# Nanobody mutations against the toxin CcdB

Target, toxin CcdB from Alphaproteobacteria: MARFDVYRDPRGSENLLLDVQADLLDQFDTRVAVPLLPHQPATAPVKRLNPVFIIDERRYVMHTQLMLAVPAGVLKVRVANLALHRDEITAALDLLFQGF

Starting nanobody (VHH): QVQLVETGGGLVQPGGSLKLSCAASGSISRLYIMGWYRQAPGKQRELVATMDDYGNIASEDSVKGRFTISRDNAKNTVYLQMNSLKPEDTAVYYCNAMKTAWDSDEYWGQGTQVTVSS

The site on CcdB spanned a loop (P45, K47, R48, N50, P51), strand residues V52, F53, I54, R58 and R59 with the intervening E57, and a patch formed by L84, H85 and helical E88. Numbering is sequential along each chain, and residues belong to the nanobody unless assigned to CcdB or the target.

All structures and binding changes here were computed by a model, not measured. Each variant was built on and compared with the parent, the best design up to that point.

## I33T, N56S, E106S

Per the model, these mutations appeared to compromise binding. In the parent, I33 (CDR1) grazed CcdB V52, N56 (CDR2) rested on CcdB I54, and E106 (CDR3) formed a salt bridge with CcdB R59. The variant could not be placed reliably, leaving the cause unclear.

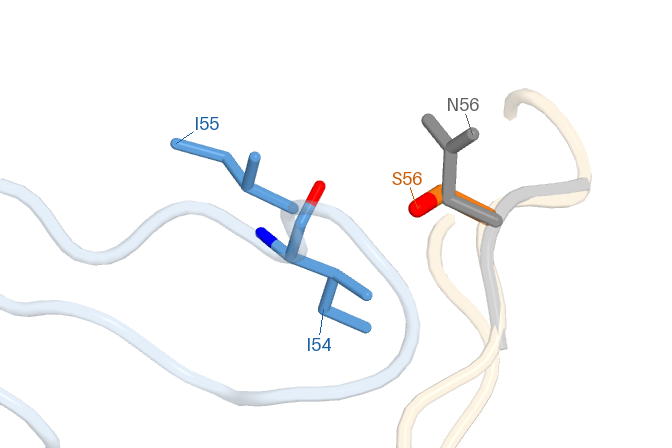
N56S overlaid on the parent's pose near CcdB I54 and I55, with the old side chain gray, the new one orange and target residues blue. Dashes in these pictures mark polar contacts in a single prediction; the description keeps to bonds found in a majority of the models.

## Y32R, Y54W

Carrying Y32R and Y54W, the nanobody formed a weaker predicted interaction than the parent. Y32 (CDR1) had hydrogen-bonded to the target's V52 backbone and leaned on its H85, while Y54 (CDR2) covered its L84 and H85. Added charge or bulk may have suited this patch poorly, but no dependable pose emerged.

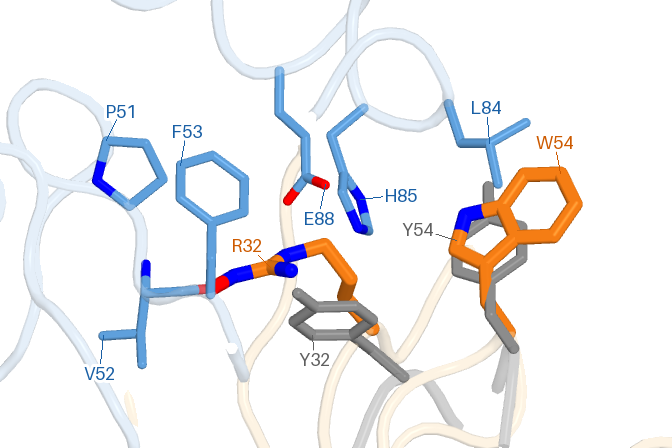
Y32R and Y54W near CcdB V52, L84 and H85.

## A58V

With A58V, modelled binding rose. In CDR2, alanine had touched the target's I54 and R58, and valine also reached its E57. The branched side chain probably filled this space better. I33 gained contact with CcdB R59, while Y37 and E106 lost their polar links to that arginine. This variant became the parent.

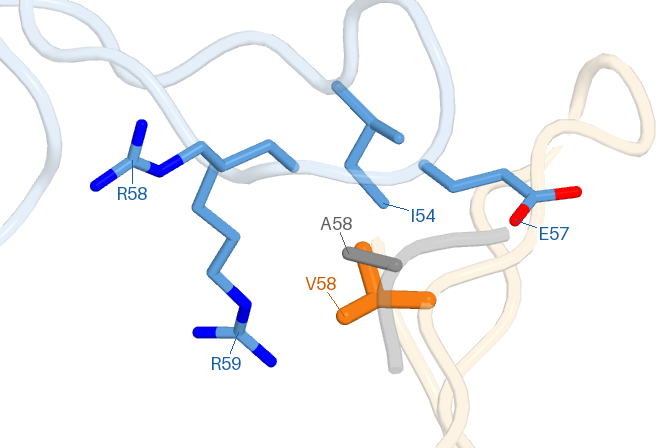
A58V beside CcdB I54, E57 and R58.

## W102S, S104Q

In this CDR3 variant, predicted binding was much stronger than in the parent. S102 gave up the tryptophan's packing against the target's R48, E88 and A91 but kept the backbone hydrogen bond to its R48. Q104 retained the serine's contact with CcdB P45, reached CcdB V52 and hydrogen-bonded to the target's N50 backbone, although M98 lost touch with CcdB V52.

Glutamine's length and amide plausibly suited the exposed loop backbone, but neither mutation was tested alone. Both were carried forward.

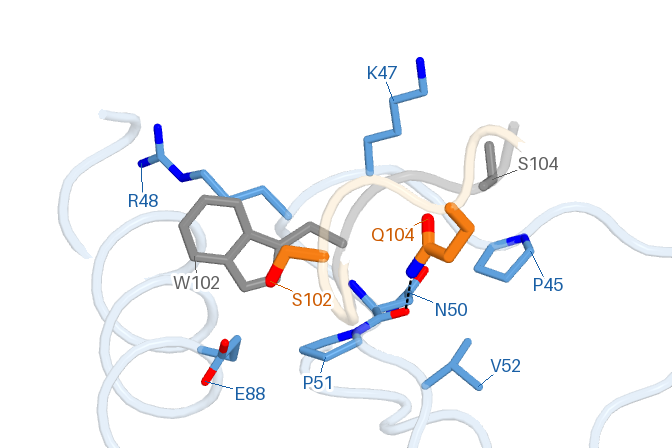
W102S and S104Q near CcdB P45, R48, N50 and V52.

## T50E, D53T, D105E

Relative to the parent, these mutations seemed to favor complex formation in the model. T50 (CDR2) had only brushed the target's R59, whereas E50 formed a salt bridge with it and lay against its I54. Position 53 (CDR2) made no lasting contact either way, and E105 (CDR3) lost the aspartate's salt bridge to CcdB K47. M98 regained CcdB V52, and I33 left CcdB R59.

The new charge pair was a plausible, though unisolated, source of the gain. All three mutations entered the parent.

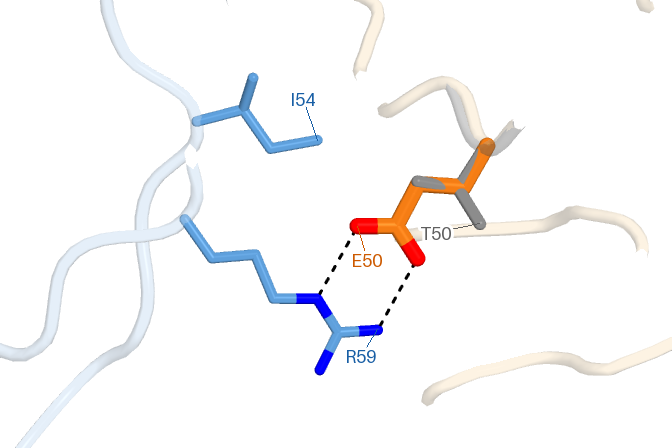
T50E beside CcdB I54 and R59.

## I33M, E50L, Q104I

According to the model, this set severely compromised binding. M33 kept the isoleucine's contact with CcdB I54. L50 touched CcdB R59 but could not pair with its charge, and I104 lay against CcdB P45 and K47 without the hydrogen bond to the target's N50. Replacing these polar groups with hydrocarbon probably contributed.

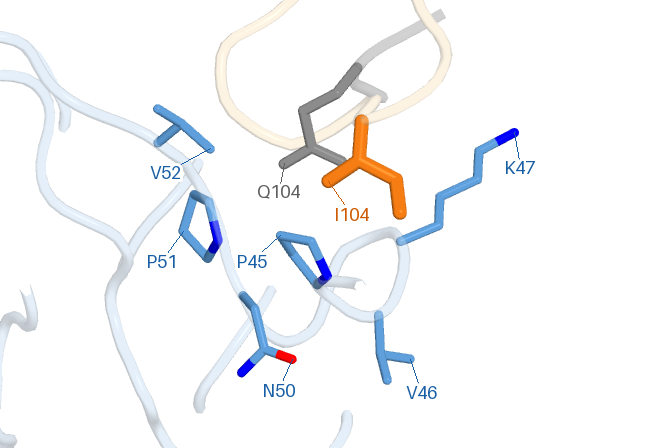
Q104I near CcdB P45, K47 and N50.

## I33L, N96K, Q104L

Carrying these mutations, the nanobody had a far weaker predicted interaction than the parent. L33 drew back from CcdB I54. K96 (CDR3) put a positive charge near CcdB R59, which asparagine had merely skimmed, and may have repelled it. L104 spread across the target's P45, V46 and K47 but lacked glutamine's hydrogen bond.

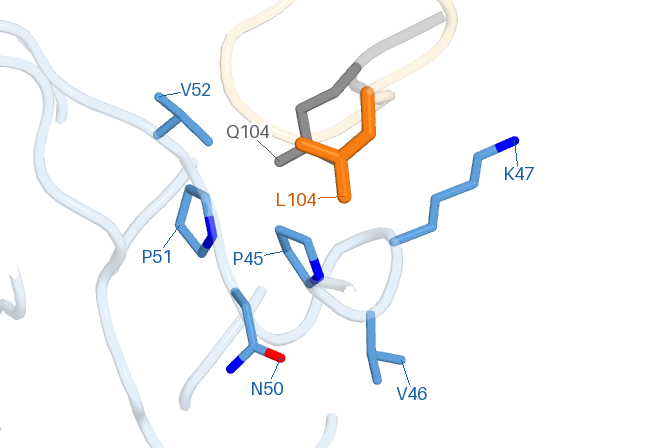
Q104L near CcdB P45, V46, K47 and N50.

## E50T, N56P

With E50T and N56P, modelled binding dropped sharply, and no reliable pose remained. Both parent residues had contacted CcdB I54. Threonine removed the charge that paired with CcdB R59, and proline may have distorted CDR2, but their effects could not be separated.

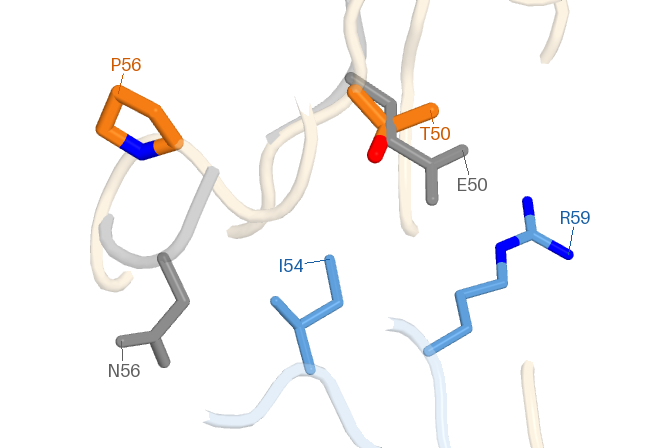
E50T and N56P overlaid on the parent's pose near CcdB I54 and R59.

## Y32N

In the Y32N variant, predicted binding was much weaker than in the parent. Asparagine lost both the hydrogen bond to the target's V52 backbone and the contact with its H85. The nanobody shifted, breaking the backbone hydrogen bond between A101 and CcdB V52. This lone mutation suggested that tyrosine's reach and ring helped hold the pose.

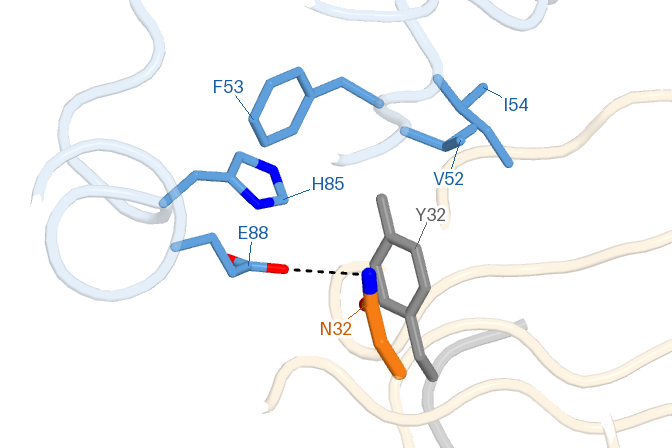
Y32N near CcdB V52 and H85.

## Y32N, S102A

Relative to the parent, this pair seemed to strongly disfavor the modelled complex. N32 again only grazed CcdB V52, and the pose moved. A102 lost the backbone hydrogen bond to CcdB R48. Since Y32N alone was already costly, alanine's share was unclear.

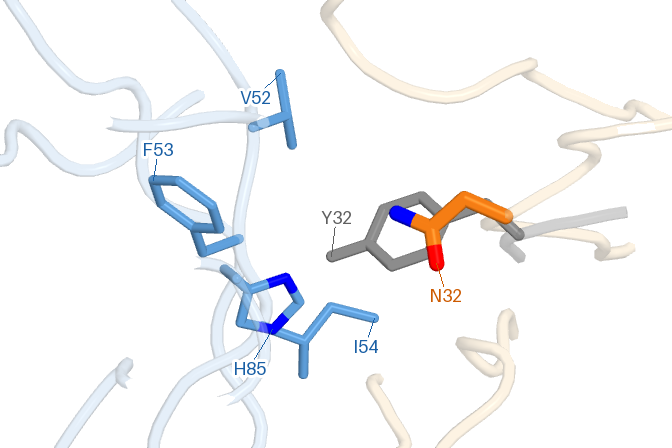
Y32N, from the double mutant, near CcdB V52 and H85.

## I33R, D52Y

Per the model, I33R and D52Y appeared to compromise binding heavily. I33 and D52 (CDR2) had both sat against the target's nonpolar I54. The larger replacements may have crowded it, though the pose was too uncertain to tell.

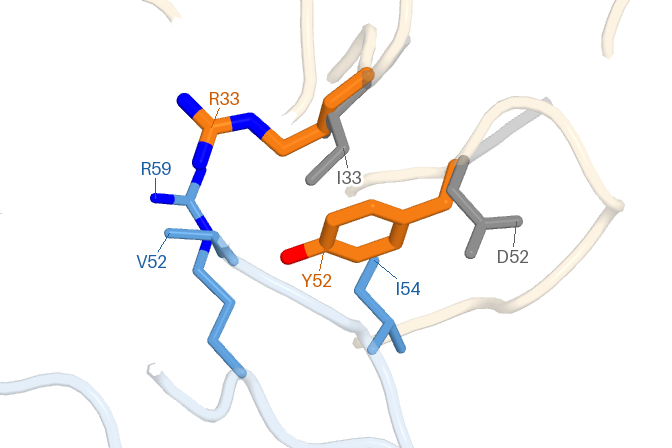
I33R and D52Y overlaid on the parent's pose near CcdB V52, I54 and R59.

## E50W, Q104I

With this pair, the predicted interaction fell far below the parent's. W50 covered the target's I54 and R59 without a salt bridge. I104 contacted its P45, V46 and K47 without a hydrogen bond. Nonpolar packing again seemed a poor substitute for the polar links.

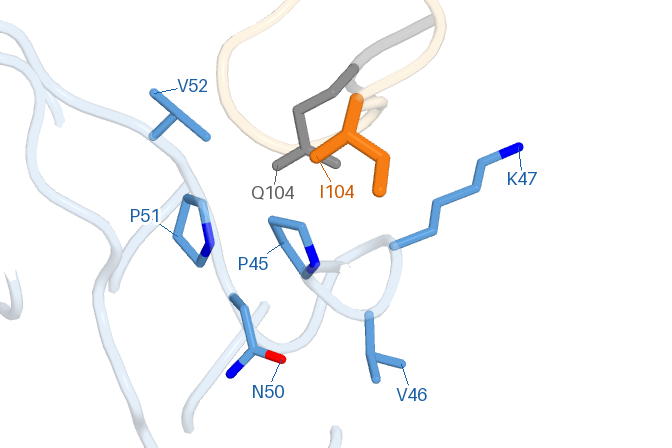
Q104I, from the variant with E50W, near CcdB P45, V46 and K47.

## Y32L, A101G, D103Q

These mutations lowered modelled binding steeply. L32 still touched CcdB H85 but could not hydrogen-bond to CcdB V52. In CDR3, G101 lost its backbone bond to CcdB V52 and most of its contact with CcdB E88, while neutral Q103 lost the salt bridge to CcdB K47. The pose shifted, and any of these losses could have contributed.

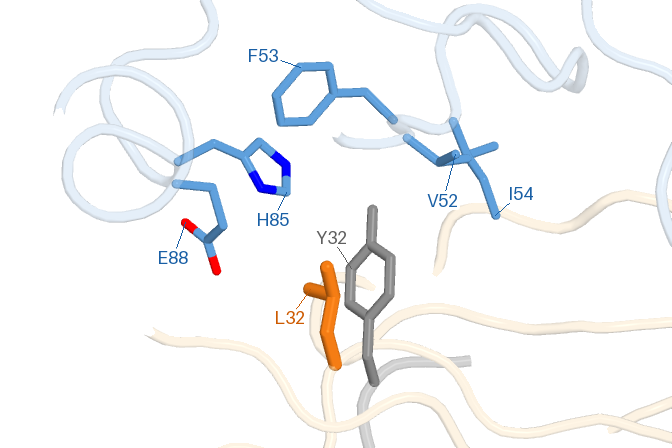
Y32L near CcdB V52 and H85.

## Y32W, I57V, Q104S

In this variant, predicted binding was far weaker than in the parent. W32 preserved the tyrosine's contacts and added CcdB F53, while position 57 (CDR2) stayed peripheral. S104 touched only CcdB P45, apparently too short to bond with the target's N50 backbone. Y54 also lost its hydrogen bond to the target's L84 backbone, so tryptophan's own effect remained unresolved.

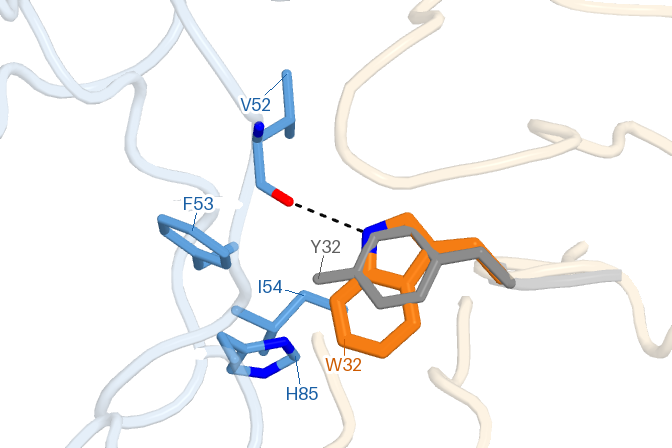
Y32W beside CcdB V52, F53 and H85.

## Y54S, Q104K

Relative to the parent, this pair seemed to disfavor the predicted complex strongly. S54 scarcely reached the target's L84, losing the hydrogen bond there and the contact with its H85. K104 gave up glutamine's contacts and only brushed CcdB V46, perhaps repelled by the basic loop. The neighboring S102 and D103 lost their bonds to CcdB R48 and K47, respectively.

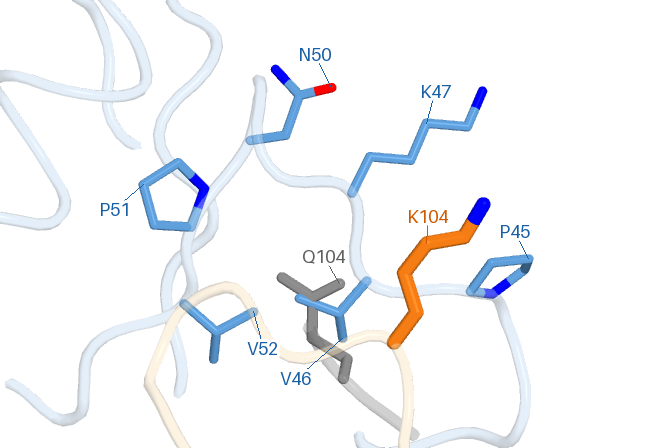
Q104K near CcdB V46, K47 and N50.

## I33V, Y54R

The model indicated that I33V and Y54R greatly compromised binding. V33 still contacted CcdB I54, although D52 no longer did. R54 kept the hydrogen bond and packing at CcdB L84 but lost CcdB H85, hinting that the aromatic ring mattered, though these modest changes did not fully explain the drop.

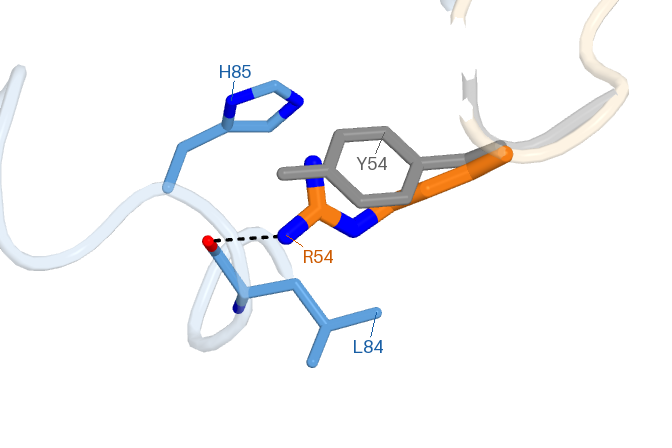
Y54R near CcdB L84 and H85.

## Y54F, V58G

Carrying Y54F and V58G, the nanobody formed a weaker predicted interaction than the parent. F54 still covered the target's L84 and H85 but lacked the hydroxyl to bond with its backbone. G58 gave up most of valine's packing on CcdB I54, E57 and R58. Either loss could have accounted for the decline.

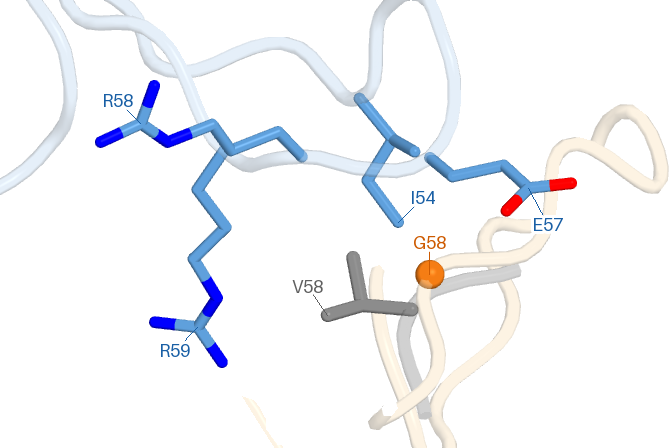
V58G near CcdB I54, E57 and R58.

## The resulting design

The best design carried T50E, D53T, A58V, W102S, S104Q and D105E. Its interface was confidently modelled, and its predicted binding was far stronger than the starting nanobody's.

Final sequence: QVQLVETGGGLVQPGGSLKLSCAASGSISRLYIMGWYRQAPGKQRELVAEMDTYGNIVSEDSVKGRFTISRDNAKNTVYLQMNSLKPEDTAVYYCNAMKTASDQEEYWGQGTQVTVSS

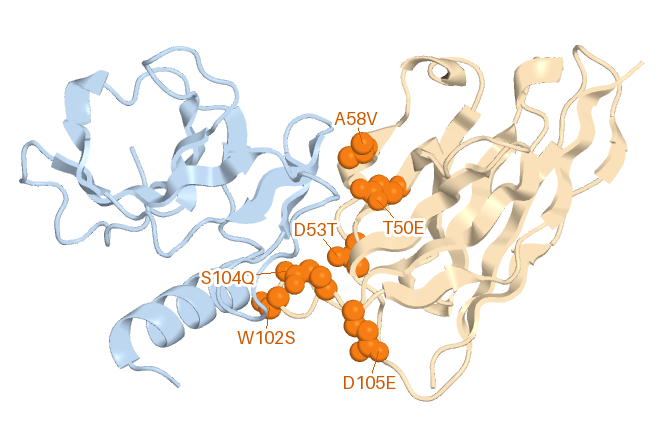
The final complex, with CcdB pale blue, the nanobody pale orange and side chains that differ from the start as orange spheres.

## What CcdB wants from a binder

The predictions favored tyrosines at 32 and 54, with rings against the target's H85 and hydroxyls available to its V52 and L84 backbones. Around CcdB I54, they favored valine at 58 alongside I33, D52 and N56. Acidic E50, acidic D103 and framework K64 complemented the target's R59, K47 and E57, respectively.

In CDR3, the favored arrangement had small residues at 101 and 102 bonding through their backbones to CcdB V52 and R48, and a long, neutral amide at 104 reaching the backbone of CcdB N50.

The predictions argued against shortening Y32 or Y54, placing hydrophobic residues at 50 or 104, crowding CcdB I54, and bringing positive charge near CcdB R59 or K47. Only A58V and Y32N were tested alone, so the other preferences were inferred from combinations and contacts.